Researcher: The target is a bacterial VapC family toxin from a type II toxin-antitoxin system, with the sequence MRLLLDTVAFIWLVDGNTRLVESARAAITDPANELYLSAASAWEIAIKYELGRLRLRVPPHEYVVEQRRLHRINSLPITEESTLQVGKLPGLHRDPFDRILVAQAIVEGLTIVTSDRLVSMYPVRVIW

The starting design is a 64-residue minibinder: SKENEALKKLLIEVFEYLLREGGQDIEKGLKNLKKFKEFLKNSDGKLTFAEMNKAFIKFMKEAQ

Structure prediction before any mutation:
Amino acid sequence: MRLLLDTVAFIWLVDGNTRLVESARAAITDPANELYLSAASAWEIAIKYELGRLRLRVPPHEYVVEQRRLHRINSLPITEESTLQVGKLPGLHRDPFDRILVAQAIVEGLTIVTSDRLVSMYPVRVIW
Amino acid sequence: SKENEALKKLLIEVFEYLLREGGQDIEKGLKNLKKFKEFLKNSDGKLTFAEMNKAFIKFMKEAQ
């Protein structure tokens, strides 16, 4: 499978947080699966760090790049096609970061690793 | 460009979302959102993403 981690799943993975449930952790650690973190999640982390809403021990650039490398997570850029797809999404979810992830998953054929039930209401495959 | 317009729209949507999530003073938040929108309008076609993001962070911090 080709897995797109949502922002909180990535943070919990890095922290070793048990809120990342065993089934999600098993999927992430399975070497047969390709892992992705969206530029939208990297941007969300950087914004929230600058606003004082997210605490990190190192700056966001170092945090994201190093932890992606350590966990074999590929960077997923935001394409024009993906940004246009956001406008086609029904207004079920108000979080623009999550709406971008859903759009990318639709366009790129990805499965989203998320605990967010609102994300599962879109025509995308989710795991948790 | 078409890409630039989509990016400005996204930044405005993210600004609005973070104001709502942060539970900030509505009047202060809307004032800073207006400043950010004017910044984007007055600099149309001449900004990099980094410059737009720097202004975004500045006005979001002032809204907090």

How does it sit?

Modeller: It rests its first and third helices against the toxin. From helix 1, Leu10, Leu11 and Val14 cover the target's Trp43, Pro96, Phe97 and Ile100. Helix 3 runs across the target's Trp43, Ile47, Glu50 and Leu51. All structures and outcomes here are computed from models of the interface, not measured.

Researcher: The first round combines E21D, I57L and Q64I. Glu21 forms a salt bridge with the target's Lys48, Ile57 lies against its Ile47 and Glu50, and Gln64 hydrogen-bonds to its Arg53 and Leu51 backbone. What happens?

Modeller: The variant comes out behind in the prediction. Leu57 keeps the same neighbours, and Asp21 pairs with the target's Arg53 instead. Ile64 still touches Leu51 but has no side-chain hydrogen-bonding group, which may contribute. The starting design remains the current lead.

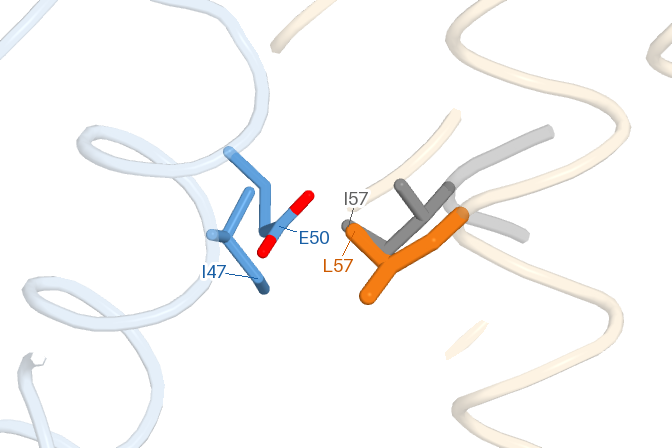
I57L beside the target's Ile47 and Glu50, with the old side chain gray, the new one orange and target residues blue. Only one of the repeated predictions is pictured each time, with dashes for its possible hydrogen bonds; some don't hold up in repeat predictions, and the text doesn't count them.

Researcher: What about E3Q, E13D and D44G? Glu3 sits against the target's Glu80, Glu13 grazes its Pro96, and Asp44 is in a loop without lasting target contact.

Modeller: Together they are predicted to boost binding, and all three carry forward into the current lead. Gln3 stays against Glu80 without a negative charge, while the other two positions gain no contacts. Relief of repulsion is a plausible reason, though the mutations are not separated.

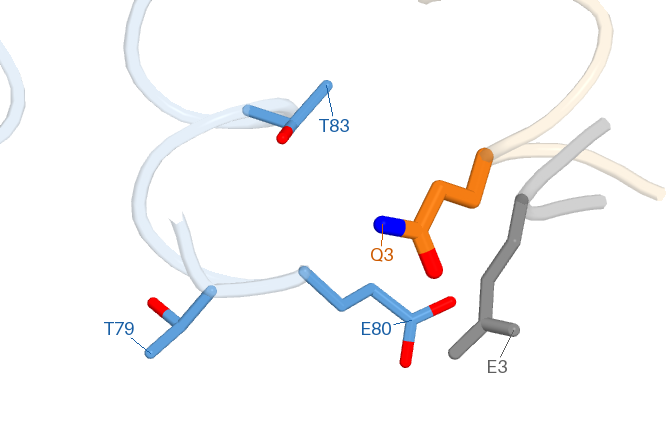
E3Q with the target's Thr79, Glu80 and Thr83.

Researcher: Next come L10Y, Y17F and F56T. Leu10 contacts the target's Trp43 and Ile100, Tyr17 lies along its Arg94 to Pro96 and hydrogen-bonds to Asp95, and Phe56 covers its Ile47.

Modeller: Predicted binding is much weaker. Tyr10 adds a hydrogen bond to the target's Pro96 backbone, but Phe17 lacks the hydroxyl for Asp95, and the small Thr56 no longer reaches Ile47. Those losses may outweigh the gain, or tyrosine may be too bulky at position 10.

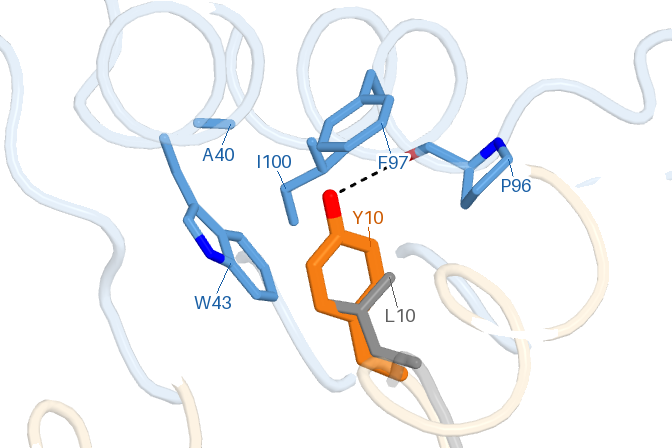
L10Y among the target's Trp43, Pro96, Phe97 and Ile100.

Researcher: And L10I alone, replacing that same leucine against the target's Trp43 and Ile100?

Modeller: It outperforms the current lead in silico and is kept. Ile10 settles against the target's Val86 instead. Isoleucine is similarly hydrophobic but branches closer to the backbone, so the gain probably reflects a better-fitting shape.

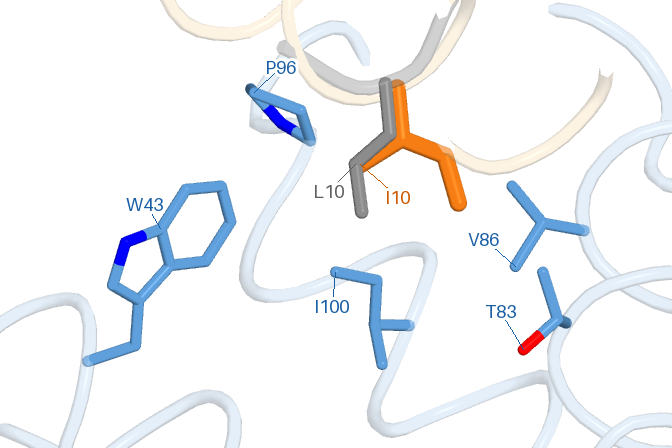
L10I with the target's Trp43, Val86 and Ile100.

Researcher: On helix 3, consider N53M, M60Y and K61E. Asn53 hydrogen-bonds to the target's Trp43, Met60 rests on its Leu51, and Lys61 makes a salt bridge with its Glu50.

Modeller: This set is computed to be strongly unfavorable and is dropped. Met53 touches the target's Trp43 and Ile47 but gives up the hydrogen bond, while Tyr60 gains one to the target's Arg53. Glu61 replaces an attractive charge pair with neighbouring acids, making it a likely contributor.

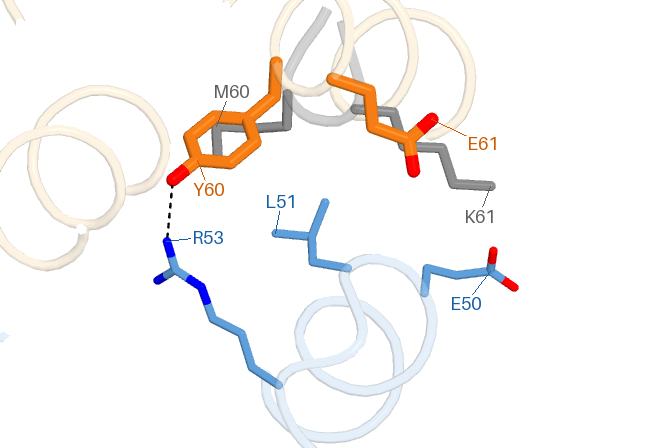
M60Y and K61E near the target's Glu50, Leu51 and Arg53.

Researcher: How does A6G fare? Ala6 only brushes the target's Thr83 and Leu84.

Modeller: It underperforms in silico. Gly6 has no regular contact, and the target's Thr83 now meets the binder's Ile10 rather than Gln3. Glycine also favors a helix less than alanine does, so it may loosen this end of helix 1.

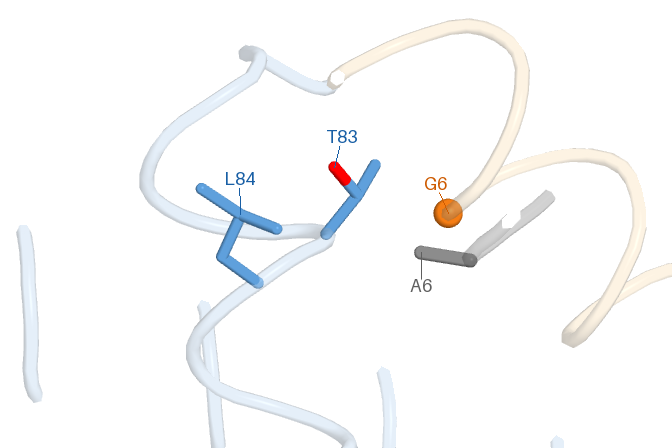
A6G next to the target's Thr83 and Leu84.

Researcher: Take L18F, R20S and F56Q. Leu18 has a backbone hydrogen bond to the target's Arg53, Arg20 is near the similarly charged Arg94 of the target, and Phe56 lies over its Ile47.

Modeller: The combination comes out far behind in the prediction. Phe18 reaches the target's Ile47, Lys48, Leu51 and Phe97, and Ser20 removes the like-charge pairing, but Gln56 only skims Trp43 and Ile47. Both replacements of Phe56 uncover Ile47, which suggests that the ring matters, although neither comes alone.

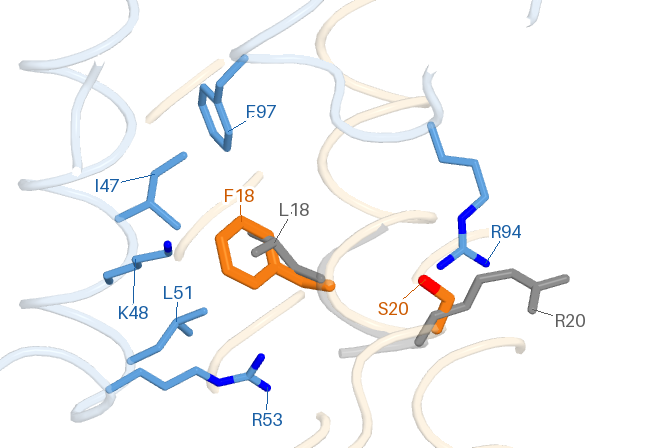
L18F and R20S with the target's Ile47, Lys48, Leu51, Arg53, Arg94 and Phe97.

Researcher: Then Q3E, D13T and E21D? In the current lead, Gln3 lies against the target's Glu80 and Thr83, Asp13 grazes its Pro96, and Glu21 now just brushes its Arg53.

Modeller: They are predicted to diminish binding sharply. Thr13 and Asp21 remain marginal, while Glu3 puts an acid back beside the target's Glu80, and the binder's Leu7 loses its contact with Thr83. That fits the repulsion idea from the second round without isolating it.

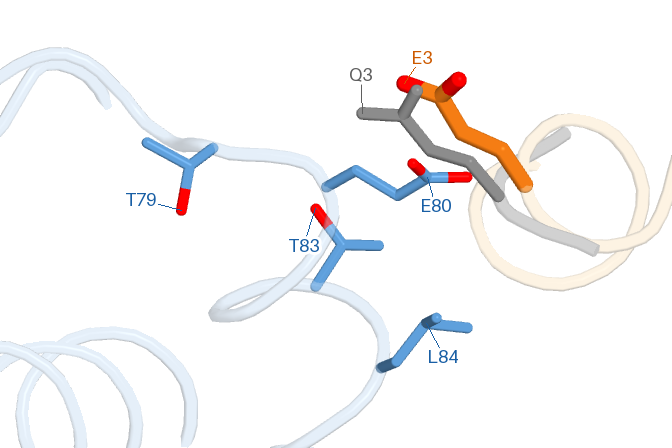
Q3E alongside the target's Thr79, Glu80, Thr83 and Leu84.

Researcher: What does E16K do? Glu16, on helix 1, has no persistent target contact.

Modeller: Predicted binding is essentially unchanged, so the current lead stays. Lys16 also makes no contact, although the binder's Tyr17 slips off the target's Arg94. The charge here seems to matter little.

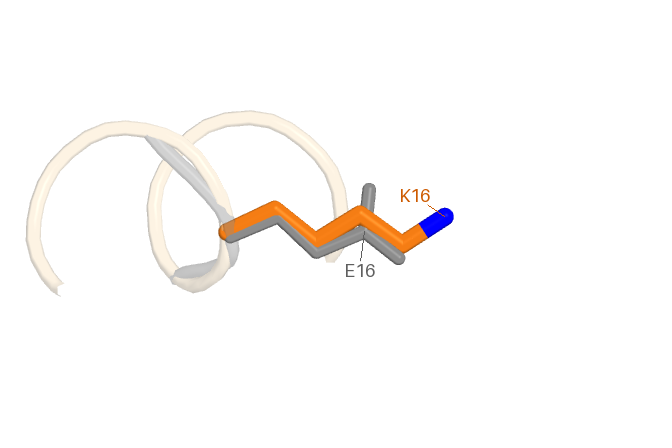
E16K, with no target residue near enough to be drawn.

Researcher: And N53T, at the asparagine that hydrogen-bonds to the target's Trp43?

Modeller: That mutation is computed to be unfavorable. Thr53 keeps a hydrogen bond and also presses against the ring, while the binder's Gln64 loses its bond to the target's Leu51 backbone. The local contacts don't explain the result; a branched threonine may seat helix 3 a little differently.

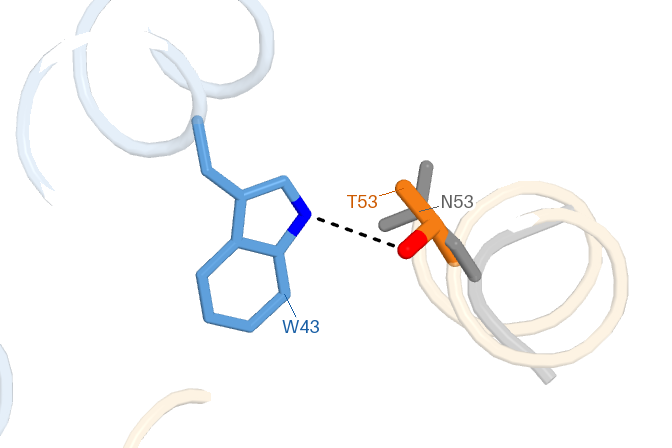
N53T beside the target's Trp43.

Researcher: Now L7A, G22E and F49M. Leu7 rests on the target's Thr83, Gly22 is at the fringe of its Arg53, and Phe49 leans on its Trp43.

Modeller: Predicted binding is weaker, and none is kept. Ala7 hardly reaches Thr83, and neither Glu22 nor Met49 holds a target contact. The binder's Glu21 and Gln24 pick up polar interactions with the target's Arg53, but these apparently cannot make up for the lost packing.

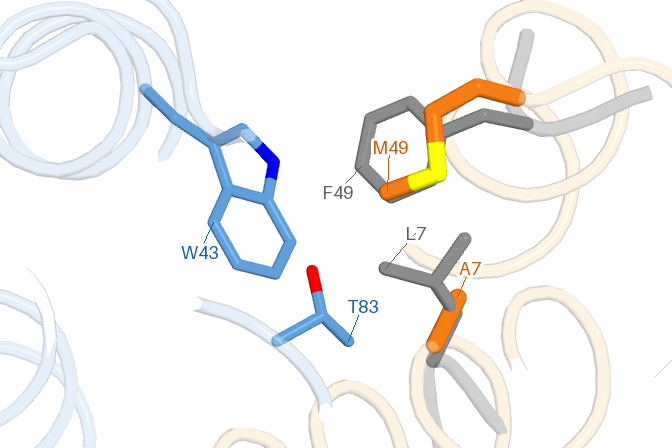
L7A and F49M with the target's Trp43 and Thr83.

Researcher: What about L11N alone? Leu11 sits against the target's Trp43.

Modeller: It underperforms by a wide margin in silico. Asn11 still touches Trp43, so simply making contact is not enough. A polar amide probably pays to shed its water here and covers the indole ring less well than leucine.

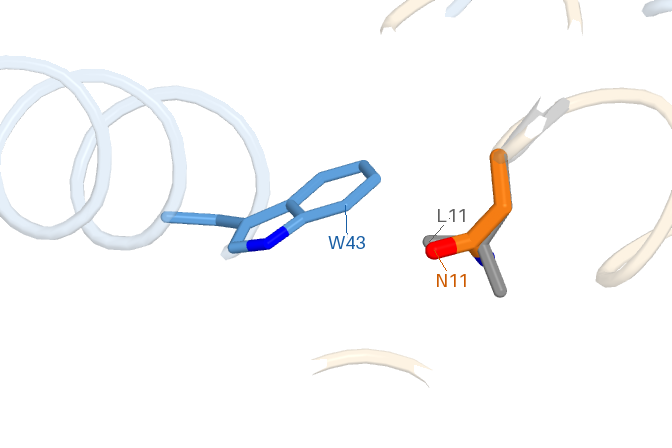
L11N against the target's Trp43.

Researcher: Another round joins K2L, Q3W and E21D. Lys2 grazes the target's Leu84, Gln3 contacts its Glu80 and Thr83, and Glu21 is at the edge of its Arg53.

Modeller: This one comes out behind in the prediction. Trp3 has the same partners as glutamine, and Leu2 and Asp21 stay peripheral, so the contacts offer no clear cause. E21D is shared with two earlier losing variants, but it is never seen alone.

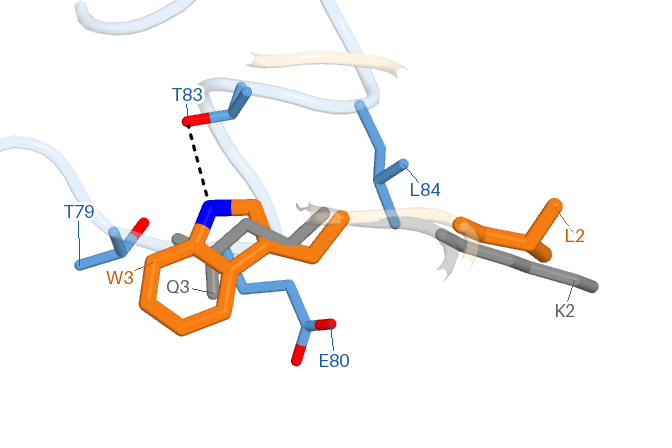
Q3W and K2L near the target's Thr79, Glu80, Thr83 and Leu84.

Researcher: How about L30Q? Leu30 is on helix 2 and has no regular contact with the target.

Modeller: It comes out level in the prediction and is not adopted. Gln30 stays clear of the target too, which probably explains why the change in polarity is tolerated.

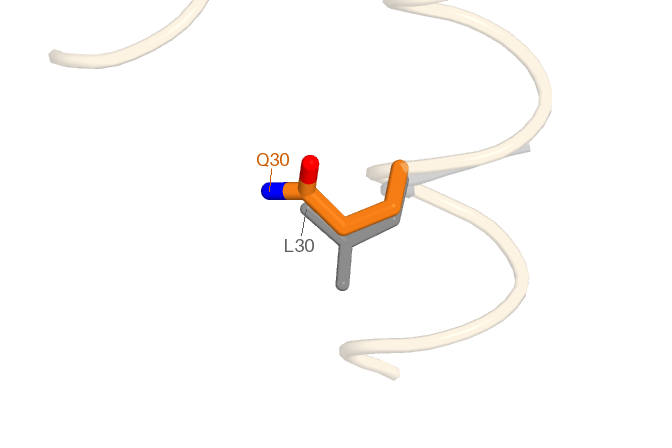
L30Q, too far from the target for any of its residues to be drawn.

Researcher: And V14G? Val14 nestles among the target's Trp43, Pro96 and Phe97.

Modeller: Predicted binding is far weaker. Gly14 retains only a faint contact with Pro96. The binder's Leu18 now meets the target's Phe97, but its Ile57 comes off Ile47. Removing the side chain likely leaves a hole in the hydrophobic centre and makes the helix more flexible.

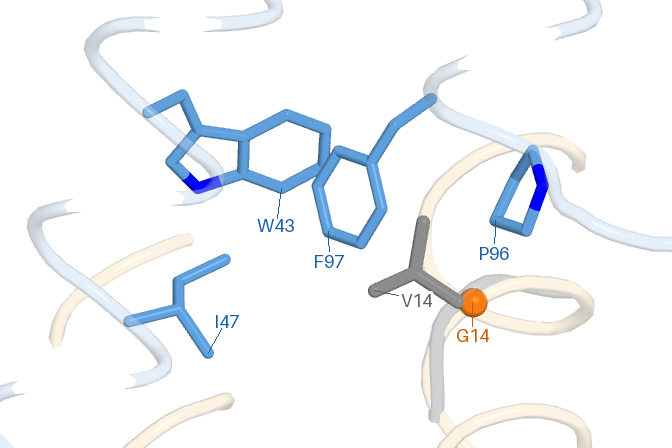
V14G amid the target's Trp43, Ile47, Pro96 and Phe97.

Researcher: What happens with R20Y, at the arginine close to the target's Arg94?

Modeller: In silico it performs about the same, so Arg20 stays. Tyr20 removes the like-charge pairing without forming a contact of its own. Perhaps these flexible arginines can avoid each other, leaving little repulsion to relieve.

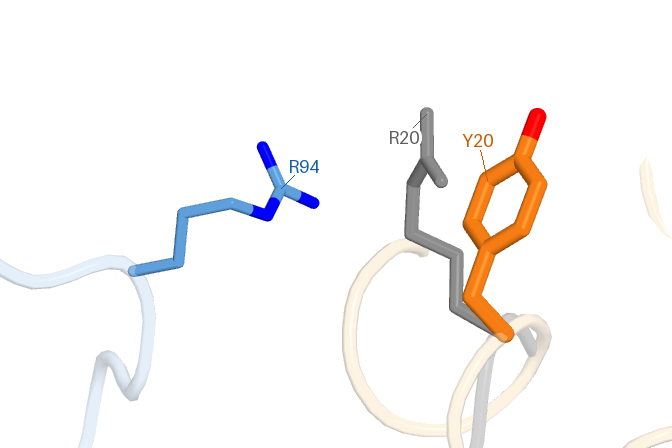
R20Y near the target's Arg94.

Researcher: Suppose R20Y comes with L11W and M60Q. Besides Arg20 near the target's Arg94, that replaces Leu11 on its Trp43 and Met60 on its Leu51.

Modeller: The trio is computed to be unfavorable. Trp11 still contacts Trp43, but Gln60 only skims Leu51 and Arg53, and the binder's Gln64 loses its bond to the Leu51 backbone. Since R20Y alone is neutral, the likelier causes are bulk at position 11 or lost hydrophobic cover at 60.

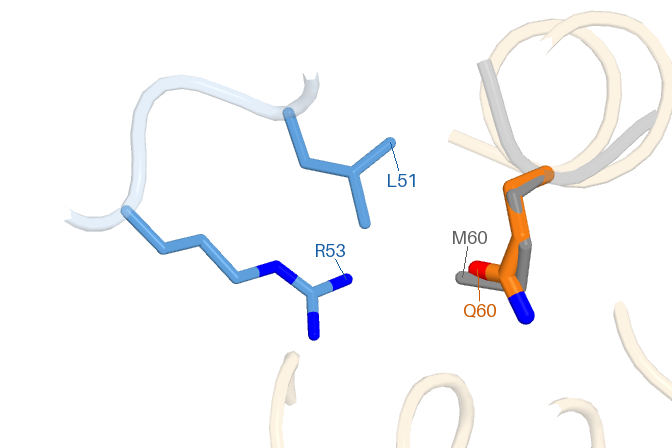
M60Q beside the target's Leu51 and Arg53.

Researcher: Then L11R, R20H and I57M? Leu11 touches the target's Trp43, Arg20 neighbours its Arg94, and Ile57 spans its Ile47 and Glu50.

Modeller: These are predicted to diminish binding greatly. Met57 extends to the target's Leu51, and His20 holds no contact. Arg11 remains against Trp43, but the binder's Phe49 and Asn53 both lose their hold on that ring. A long, charged residue at 11 may disrupt the cluster, consistent with the poor showing of polar asparagine there.

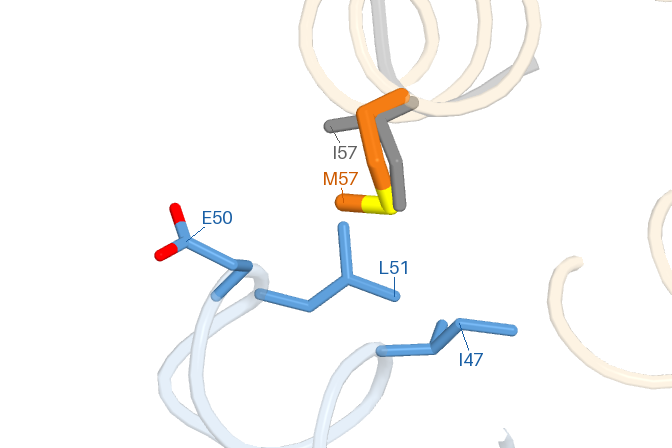
I57M with the target's Ile47, Glu50 and Leu51.

Researcher: What about K61R? Lys61 lies against the target's Glu50 and forms a salt bridge with it.

Modeller: Predicted binding holds steady, and the current lead is retained. Arg61 preserves the salt bridge and adds a hydrogen bond to the Glu50 backbone. Either positive side chain seems to serve.

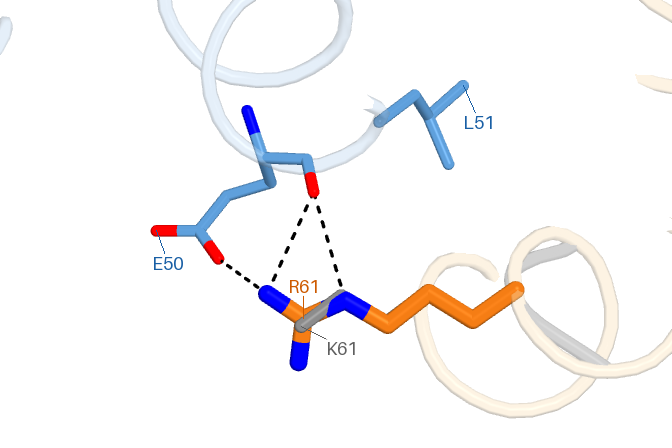
K61R next to the target's Glu50 and Leu51.

Researcher: Which design is best overall?

Modeller: The one carrying E3Q, L10I, E13D and D44G, which comes out ahead of the start in the prediction and has a confidently modelled interface: SKQNEALKKILIDVFEYLLREGGQDIEKGLKNLKKFKEFLKNSGGKLTFAEMNKAFIKFMKEAQ

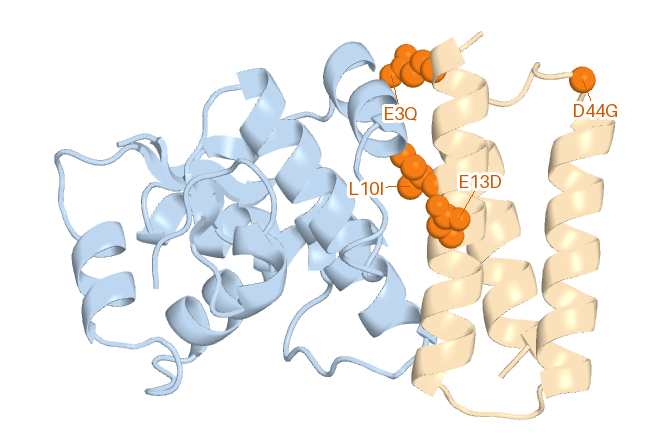
The final complex, with the target pale blue, the binder pale orange and side chains that differ from the start as orange spheres.

Researcher: So what does this target want from a binder?

Modeller: The predictions favor a closely fitted hydrophobic surface around the target's Trp43, Val86, Pro96 and Phe97. The clearest evidence comes from single mutations in the binder: isoleucine is preferred to leucine at 10, leucine to asparagine at 11, valine to glycine at 14, alanine to glycine at 6, and asparagine to threonine at 53.

Combined mutations suggest, less firmly, keeping Leu7 on the target's Thr83, Phe49 on its Trp43, Phe56 and Ile57 on its Ile47, and Met60 on its Leu51. Around that core, the predictions favor neutral glutamine at 3 beside the target's Glu80, lysine or arginine at 61 for its Glu50, and hydrogen bonds from Tyr17 to its Asp95 and from Gln64 to its Leu51 and Arg53. Binder positions 16, 20 and 30 tolerate the single changes tried.

The changes to avoid, by these predictions, are glycine on the contact face of helix 1, polar replacements for core hydrophobic residues, and acids facing the target's Glu50 or Glu80.